Designing a nanobody against a Salibaculum DUF6455 domain-containing protein

Target, the DUF6455 domain-containing protein from Salibaculum (possibly a single domain of it): MTKLGDTREHYWLMLGMARARGVDLGQAMKDGRLSAPDYAEMVTACRSCTQPGACRKLLDSHASLATGPGYCVNQDKLSALAE

Starting nanobody, numbered sequentially along the chain: QVQLVETGGGLVQAGGSLRLSCAASGSTSSIDEMGWFRQAPGKEREFVATILWVIGDTYYADSVKGRFTISRDNGKNMVYLQMHSLKPEDTAIYYCAALVLSYRSYSDAIKYWGQGTQVTVSS

In silico complex, binder last:
């Protein structure tokens, strides 16, 4: 059985990844493109990631990312929100 | 630019209760987390409680678990700290904090602070 990662840690990792991908999650919610349940689901999905260390290193070294890393479980959702 | 104003501090007897309030104004739509910190004389400012703004999850320092409750009112940009079973060691200036993402992680977040409200617990 796989334990989910810490909620607060992944909340901020997800926010950081969204920023790096050029996605403003707050604005997406204001625009109706992202619901509060969808937001919570993205955080839970991020908590299932087995690569939080790699994610943190990538975000520390890159201000922006044209494409997300292959291991990011929210990659497709972030790409859709970026459109 | 986020402005934070704390209210509700005061003098209370040990075992008593107090409720702190924090009103946020300005660029409040960018707030990602809010919380409370405290600083006793001669000590470093320490974490008390936080709430993740969008998802509502809460976190507490071990020293206050079971005695303090953080809550929010999204419609009024208000955060509250309900304190019960107060002890003399809870005596401190309590500061409201708001965290806004400006870089990629919590450690790089912009932190806005209120001016603080004094809580004094007499034995």
């Amino acid at each position: 059985m796989t334990k989910l990662g810490d909620t607060r840690e992944h909340y901020w990792l997800m926010l950081g990844m969204a920023r790096a991908r050029g996605v403003d999650l707050g604005q997406a919610m204001k625009d109706g493109r992202l619901s509060a349940p969808d937001y919570a689901e993205m955080v839970t999905a991020c908590r299932s990631c087995t690569q939080p260390g790699a994610c943190r290193k990538l975000l520390d070294s890159h201000a922006s990312l044209a494409t997300g890393p292959g291991y990011c479980v929210n990659q497709d959702k972030l790409s859709a929100l970026a459109e | 630019q986020v402005q934070l104003v704390e209210t509700g501090g005061g003098l209370v007897q040990a075992g008593g209760s107090l409720r702190l309030s924090c009103a946020a104004s300005g660029s409040t739509s960018s707030i990602d987390e809010m919380g409370w910190f405290r600083q006793a004389p001669g000590k470093e400012r320490e974490f008390v409680a936080t709430i993740l703004w969008v998802i509502g999850d809460t976190y507490y320092a071990d020293s206050v678990k079971g005695r303090f409750t953080i809550s929010r009112d999204n419609g009024k940009n208000m955060v509250y700290l309900q304190m019960h079973s107060l002890k003399p060691e809870d005596t401190a200036i309590y500061y409201c904090a708001a965290l806004v993402l400006s870089y990629r992680s919590y450690s790089d977040a912009i932190k806005y602070w209120g001016q603080g409200t004094q809580v004094t617990v007499s034995s």

Nothing here is measured: the structures and the effects on binding are all computed predictions.

1. Is the E33F, V54P, I55V variant predicted to bind better than the starting design, our first incumbent? Result: No, it is predicted to be far worse. In the incumbent, Glu33 of CDR1 forms a salt bridge with target Arg8 and a hydrogen bond to target Trp12, while Val54 and Ile55 of CDR2 cover a largely hydrophobic patch around target Tyr39. The variant cannot be placed reliably, so the missing charge and the backbone restriction of proline are only suspects.

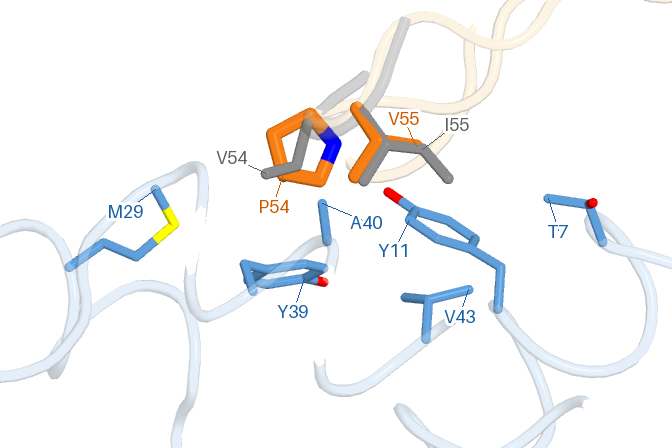
I55V and V54P, overlaid on the earlier pose near target Tyr11, Met29 and Tyr39, with old side chains gray, new ones orange and target residues blue. Only one of the repeated predictions is pictured each time, with dashes for its possible hydrogen bonds; the discussion ignores those that don't recur across predictions.

2. Is it true that D32N and A109K would leave binding unaffected? Result: No, predicted binding rises, and this design becomes the incumbent. Binder Asn32 keeps the aspartate's backbone hydrogen bond to target Tyr11 and its packing against target Trp12 and Leu15. In CDR3, Lys109 touches target Trp12 as alanine does, and Tyr106 gains a hydrogen bond to the backbone of target Leu13. A neutral amide may suit the nonpolar surroundings of position 32 better than a carboxylate, though neither mutation is tested alone.

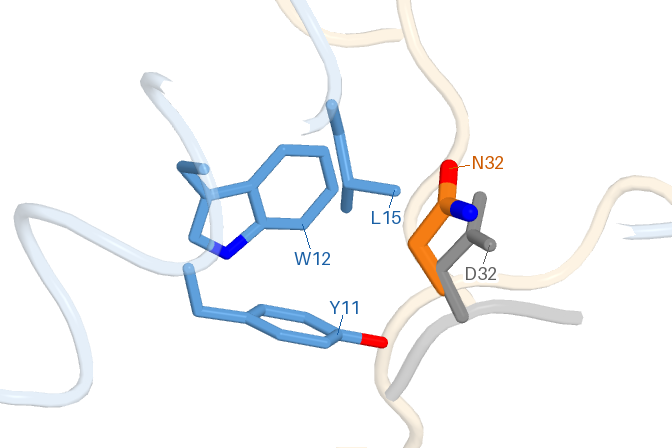
D32N beside target Tyr11, Trp12 and Leu15.

3. How would L52W, D57I, L99F and Y106S change the interaction? Result: They are predicted to weaken it greatly. Binder Tyr106 spreads across target Trp12, Leu13, Gly16, Arg56, Leu59 and Asp60; serine retains only Gly16 and Leu59, adding a hydrogen bond to target Arg19. In CDR2, the bulky Trp52 reaches target Tyr11 and Val43 while Ile55 loses both, which suggests crowding.

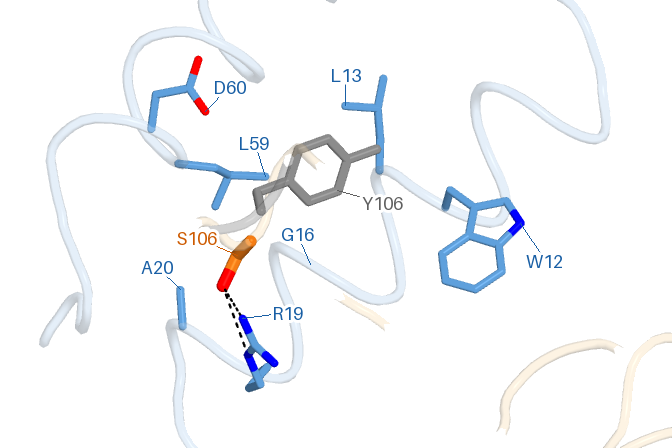
Y106S among target Trp12, Gly16, Arg19 and Leu59.

4. Is binding lower or higher after L52V, D57I, Y59F and Y106W? Result: Much lower, by prediction. Binder Trp106 preserves most of the tyrosine's packing, and binder Phe59 adds contact with target Thr7. However, the shorter Val52 no longer reaches target Arg8, and binder Ile55 again leaves target Tyr11 and Val43. Disturbed CDR2 packing is a plausible cause.

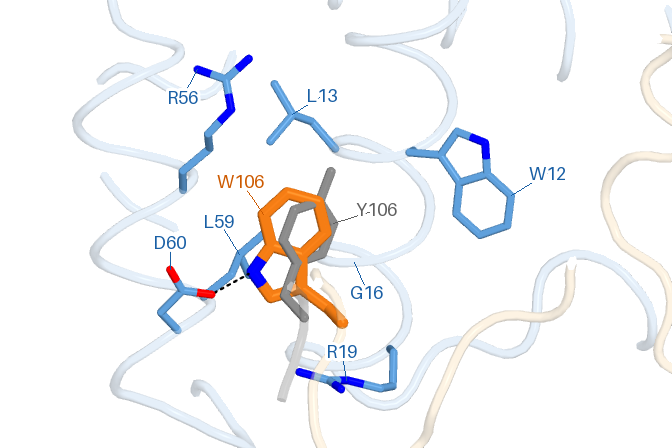
Y106W with target Trp12, Leu13, Arg56, Leu59 and Asp60.

5. Is there any binding penalty from L52I and L99I? Result: Yes, a large predicted penalty. Both isoleucines keep the leucines' partners, target Arg8 and Tyr11 for position 52 and target Trp12 for position 99. Yet binder Glu33 loses its packing against target Trp12, and binder Ile55 its contact with target Tyr11. Branching closer to the backbone may displace neighbours, although these modest changes hardly explain so large a drop.

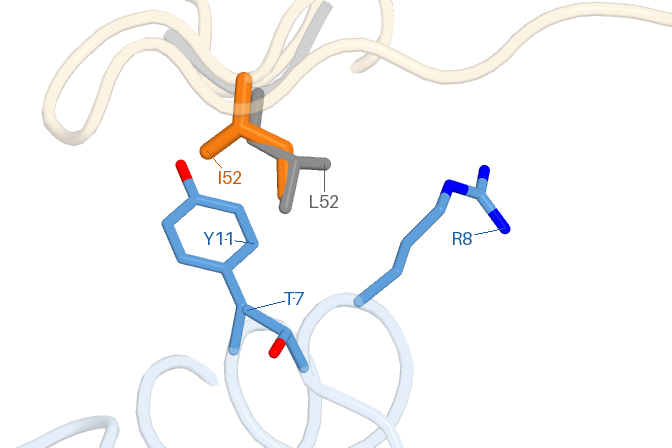
L52I beside target Thr7, Arg8 and Tyr11.

6. What do S29L, E33D and L52M do to the strength of the complex? Result: They weaken the modelled complex severely. Binder Asp33 keeps the salt bridge to target Arg8 and the hydrogen bond to target Trp12 but, being shorter, no longer lies against the arginine. Binder Met52 adds target Thr7, and binder Leu29 picks up target Lys30. New contacts need not mean a better design, and these give no clear reason for the loss.

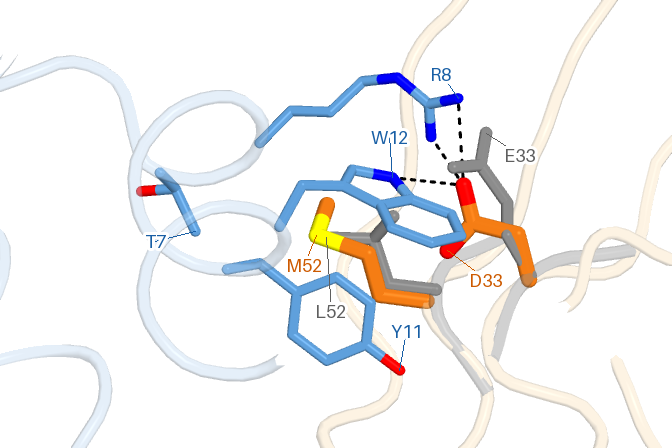
E33D and L52M with target Thr7, Arg8, Tyr11 and Trp12.

7. Is the V54L, Y106T variant predicted to be the better binder? Result: No, it is predicted to be worse. Binder Leu54 gains contact with target Tyr11, but its neighbour Ile55 loses target Val43. Binder Thr106 hydrogen-bonds to the backbone of target Leu59 while giving up target Trp12, Leu13, Arg56 and Asp60. The gains apparently fail to repay those losses.

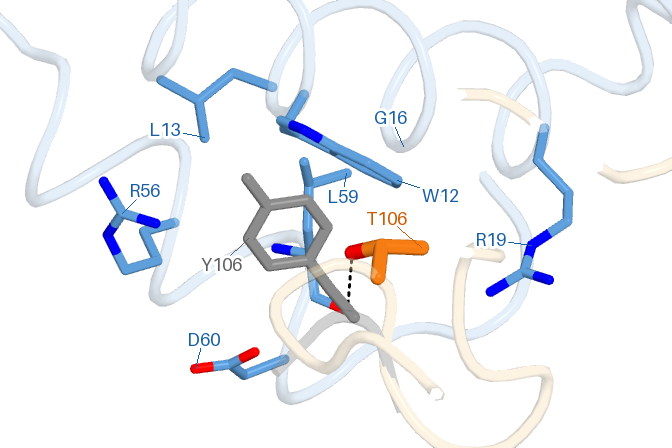
Y106T among target Trp12, Gly16, Leu59 and Asp60.

8. Would I55Y, D57V and Y106I leave binding unaffected? Result: No, binding is expected to drop. Binder Tyr55 trades target Tyr39 for Thr7, and binder Val57 only grazes that threonine, like the aspartate it replaces. Binder Ile106 has no hydroxyl and loses the hydrogen bond to the backbone of target Leu13, along with some packing. Either loop could be responsible.

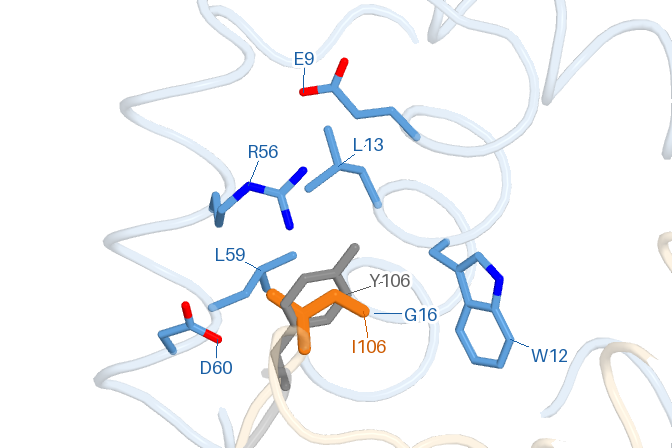
Y106I near target Trp12, Arg56, Leu59 and Asp60.

9. How would W53Y and V54L change the interaction with the target? Result: They would weaken it sharply, according to the prediction. Both new CDR2 residues make backbone hydrogen bonds to target Tyr11, and Leu54 shifts its packing from target Met29 to Tyr11 while keeping Tyr39. Valine may simply fit better, but the contacts do not account for the size of the effect.

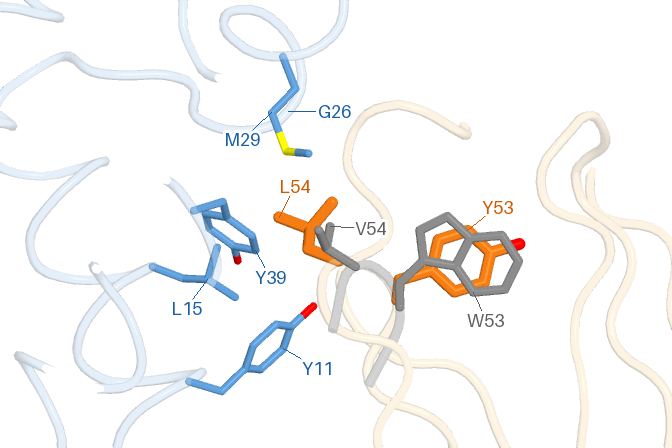
V54L and W53Y beside target Tyr11, Met29 and Tyr39.

10. Is binding lower or higher after Y59F, L99R and K109A? Result: Predicted binding is higher, and the new incumbent carries Asn32, Phe59, Arg99 and the original Ala109. Binder Phe59 rests against target Thr7 as well as Arg8, and binder Asn32 gains a further hydrogen bond to target Tyr11. Against that, binder Arg99 brings a positive charge near target Arg8, and CDR3 loses hydrogen bonds to target Leu13 and Asp60. The combination wins, but its members need not all help.

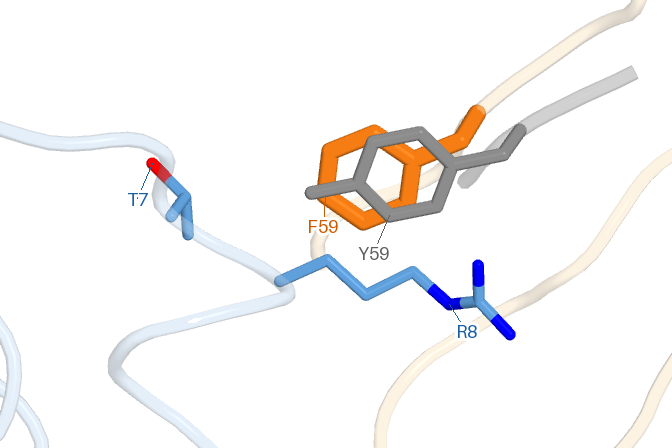
Y59F next to target Thr7 and Arg8.

11. Do N32D, F59Y, R99L and S102G carry any binding penalty? Result: Yes, a heavy one is predicted. This is the starting sequence with only S102G added. Binder Leu99 removes the like-charge pairing with target Arg8, and binder Gly102 makes a backbone hydrogen bond to target Arg19. Binder Asp32, however, loses asparagine's packing and extra hydrogen bond with target Tyr11, consistent with an acid being unwelcome there.

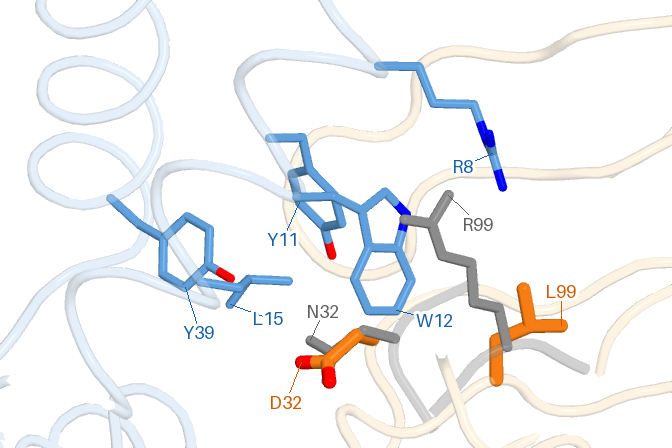
N32D and R99L with target Arg8, Tyr11, Trp12 and Leu15.

12. What do R99I and Y106F do to the strength of the complex? Result: They lower its computed strength. Binder Ile99 stays against target Trp12 without the nearby like charge, and binder Phe106 adds target Trp12 and Gly16. Both changes look harmless locally, so the cost may lie at binder Asn32, whose packing and extra hydrogen bond with target Tyr11 disappear.

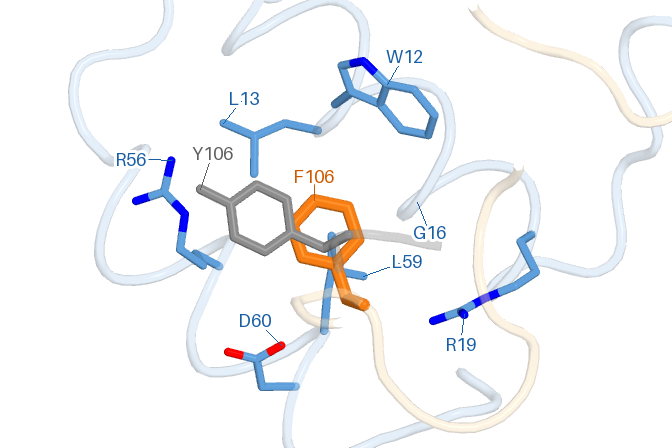
Y106F among target Trp12, Leu13, Gly16, Arg56 and Leu59.

13. Is the E33Q, V54K, Y106F variant predicted to outdo the incumbent? Result: No, it is predicted to bind far worse. No trustworthy arrangement of the complex emerges, leaving only chemical inference. Binder Gln33 lacks the charge that pairs with target Arg8, and binder Lys54 puts a charge where valine nestles against target Met29 and Tyr39. Either could be costly.

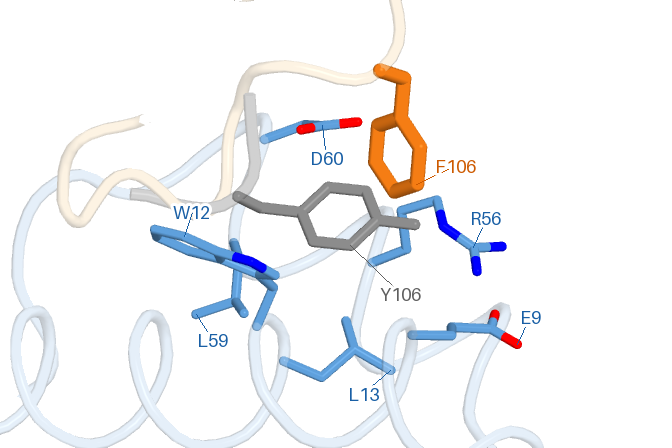
Y106F, overlaid on the earlier pose near target Leu13, Arg56 and Leu59.

14. Is it true that W53V, R99I, Y106N and A109K would make no difference to binding? Result: No, predicted binding rises, and all four mutations pass into the new incumbent. Binder Asn106 leaves target Leu13 and Arg56, settles against target Gly16, Ala20 and Leu59, and hydrogen-bonds to target Arg19 and the backbone of target His62 and Ala63. An amide both donates and accepts hydrogen bonds, which may suit this polar site. Binder Ser105 also bonds to target Arg19 and Asp60, binder Ile99 and Lys109 both touch target Trp12, and binder Val53 keeps the backbone bond to target Tyr11. The new CDR3 network is a likely contributor, though no mutation is isolated.

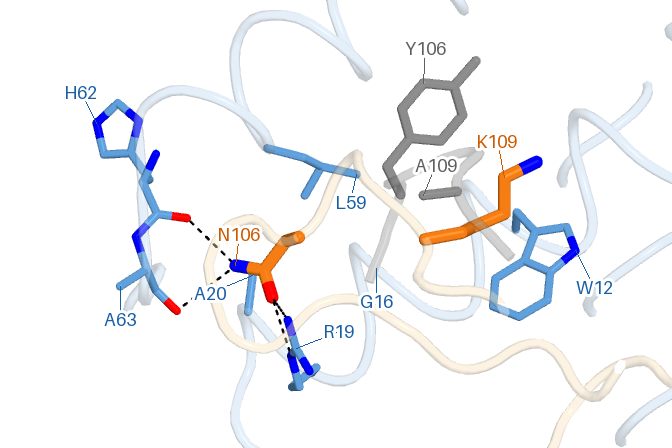
Y106N and A109K near target Trp12, Arg19, His62 and Ala63, with the old binder overlaid on the new pose.

15. How would N32L, L52K, F59L and L101F change the interaction? Result: They are expected to weaken it drastically. The variant's placement is too uncertain to read contacts from. Binder Lys52 would bring a positive charge to target Arg8, and binder Phe101 might overfill the space that leucine occupies between target Trp12, Leu15, Gly16 and Arg19.

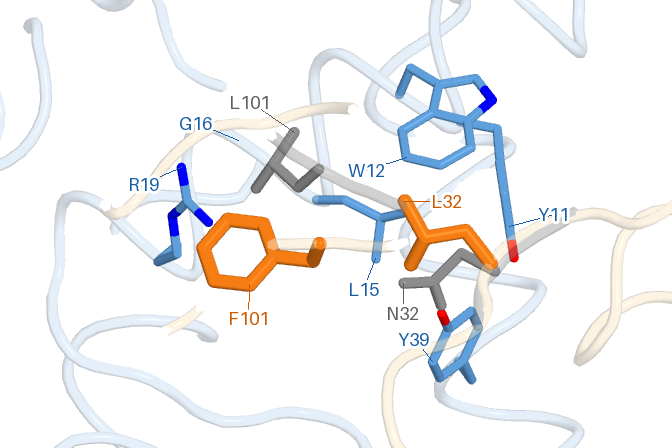
N32L and L101F, overlaid on the earlier pose near target Tyr11, Trp12, Leu15 and Arg19.

16. Is binding lower or higher after L52F, L101Q, N106I and K109F? Result: Far lower in the prediction. Again there is no dependable model of the interface. Isoleucine cannot make the side-chain hydrogen bonds of binder Asn106, glutamine makes the hydrophobic position 101 polar, and phenylalanine enlarges position 52. Their shares of the loss cannot be separated.

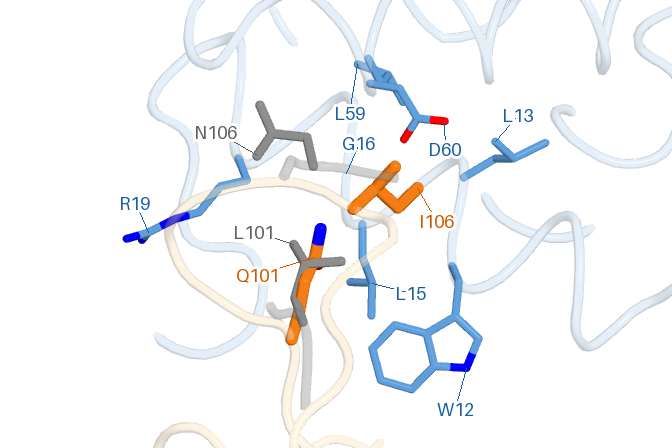
N106I and L101Q with target Trp12, Leu15, Gly16, Arg19 and Leu59.

17. Is there any binding penalty from N32E and N106F? Result: Yes, the computed penalty is large. Binder Phe106 packs broadly, returning to target Leu13 and Arg56, but the asparagine's hydrogen bonds vanish, as do those of binder Ser105. Binder Glu32 keeps the existing contacts while restoring a negative charge beside target Trp12 and Leu15. Both that charge and the lost polar network may matter.

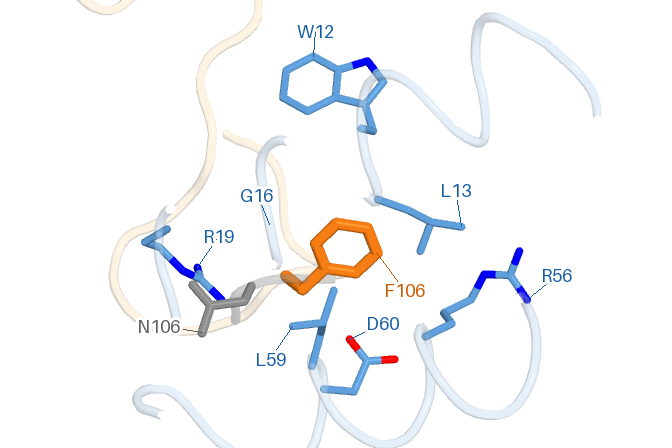
N106F among target Trp12, Leu13, Arg19, Arg56 and Asp60.

18. What do E33K and L101I do to the strength of the complex? Result: They are predicted to weaken it greatly. The binder finds no well-defined position on the target. Replacing binder Glu33 with lysine would turn attraction to target Arg8 into repulsion, a likely cause, although the altered branching at binder position 101 could contribute.

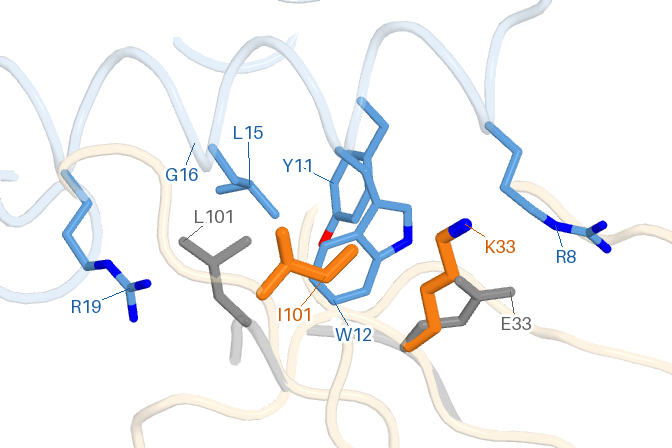
L101I and E33K, overlaid on the earlier pose near target Arg8, Trp12, Leu15 and Arg19.

19. Is the N32L, D57T, F59E, K109M variant predicted to be the better binder? Result: No, it is predicted to be comparable, and the incumbent stays. Binder Leu32 reproduces asparagine's contacts, suggesting that the amide is dispensable. Binder Thr57 and Met109 still touch target Thr7 and Trp12 respectively, while binder Glu59 only brushes target Arg8. These positions appear tolerant, unless gains and losses cancel.

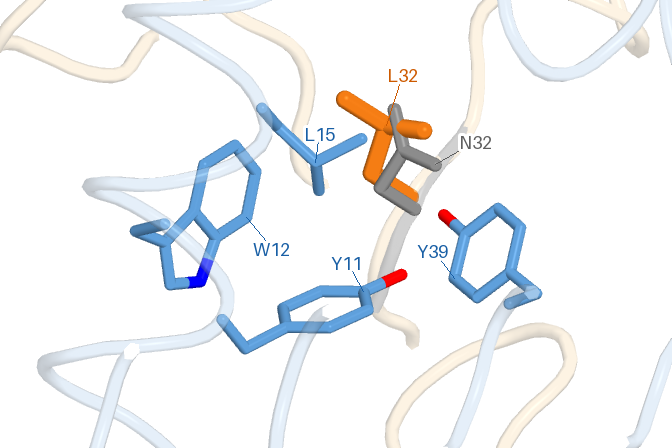
N32L beside target Tyr11, Trp12, Leu15 and Tyr39.

The best design overall is design 14, which differs from the start by D32N, W53V, Y59F, L99I, Y106N and A109K. It is predicted to bind far better than the starting nanobody, and its interface is modelled with confidence.

Its sequence: QVQLVETGGGLVQAGGSLRLSCAASGSTSSINEMGWFRQAPGKEREFVATILVVIGDTFYADSVKGRFTISRDNGKNMVYLQMHSLKPEDTAIYYCAAIVLSYRSNSDKIKYWGQGTQVTVSS

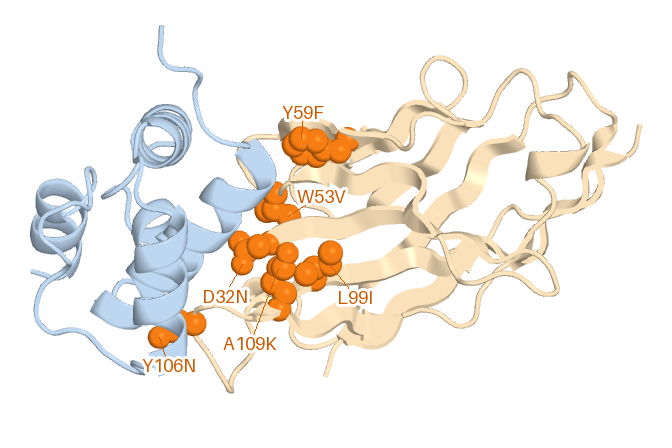
The whole final complex, with the target pale blue, the binder pale orange and side chains that differ from the start as orange spheres.

The predictions favor a binder that surrounds target Arg8, Tyr11 and Trp12 with closely fitted side chains. In CDR1, that means glutamate at 33, to pair with target Arg8 and hydrogen-bond to target Trp12, and an uncharged residue at 32. In CDR2, it means Leu52 against target Arg8 and Tyr11, with Val54 and Ile55 on the patch around target Tyr39. Every design that alters binder position 33 or 52 fares far worse, even with conservative replacements, though always alongside other mutations.

In CDR3, the predictions favor Leu101 against the target helix from Trp12 to Arg19, and Ser105 and Asn106 forming hydrogen bonds around target Arg19, Asp60, His62 and Ala63. Small size or polarity alone may not suffice at 106, since the designs with serine or threonine there lose. Binder positions 53, 57, 59, 99 and 109 appear more accommodating. The changes to avoid, on these predictions, are an acid at 32, a shortened, neutral or positive side chain at 33, reshaped aliphatic residues at 52, 54, 55 and 101, and trading the hydrogen bonds of Asn106 for hydrophobic bulk.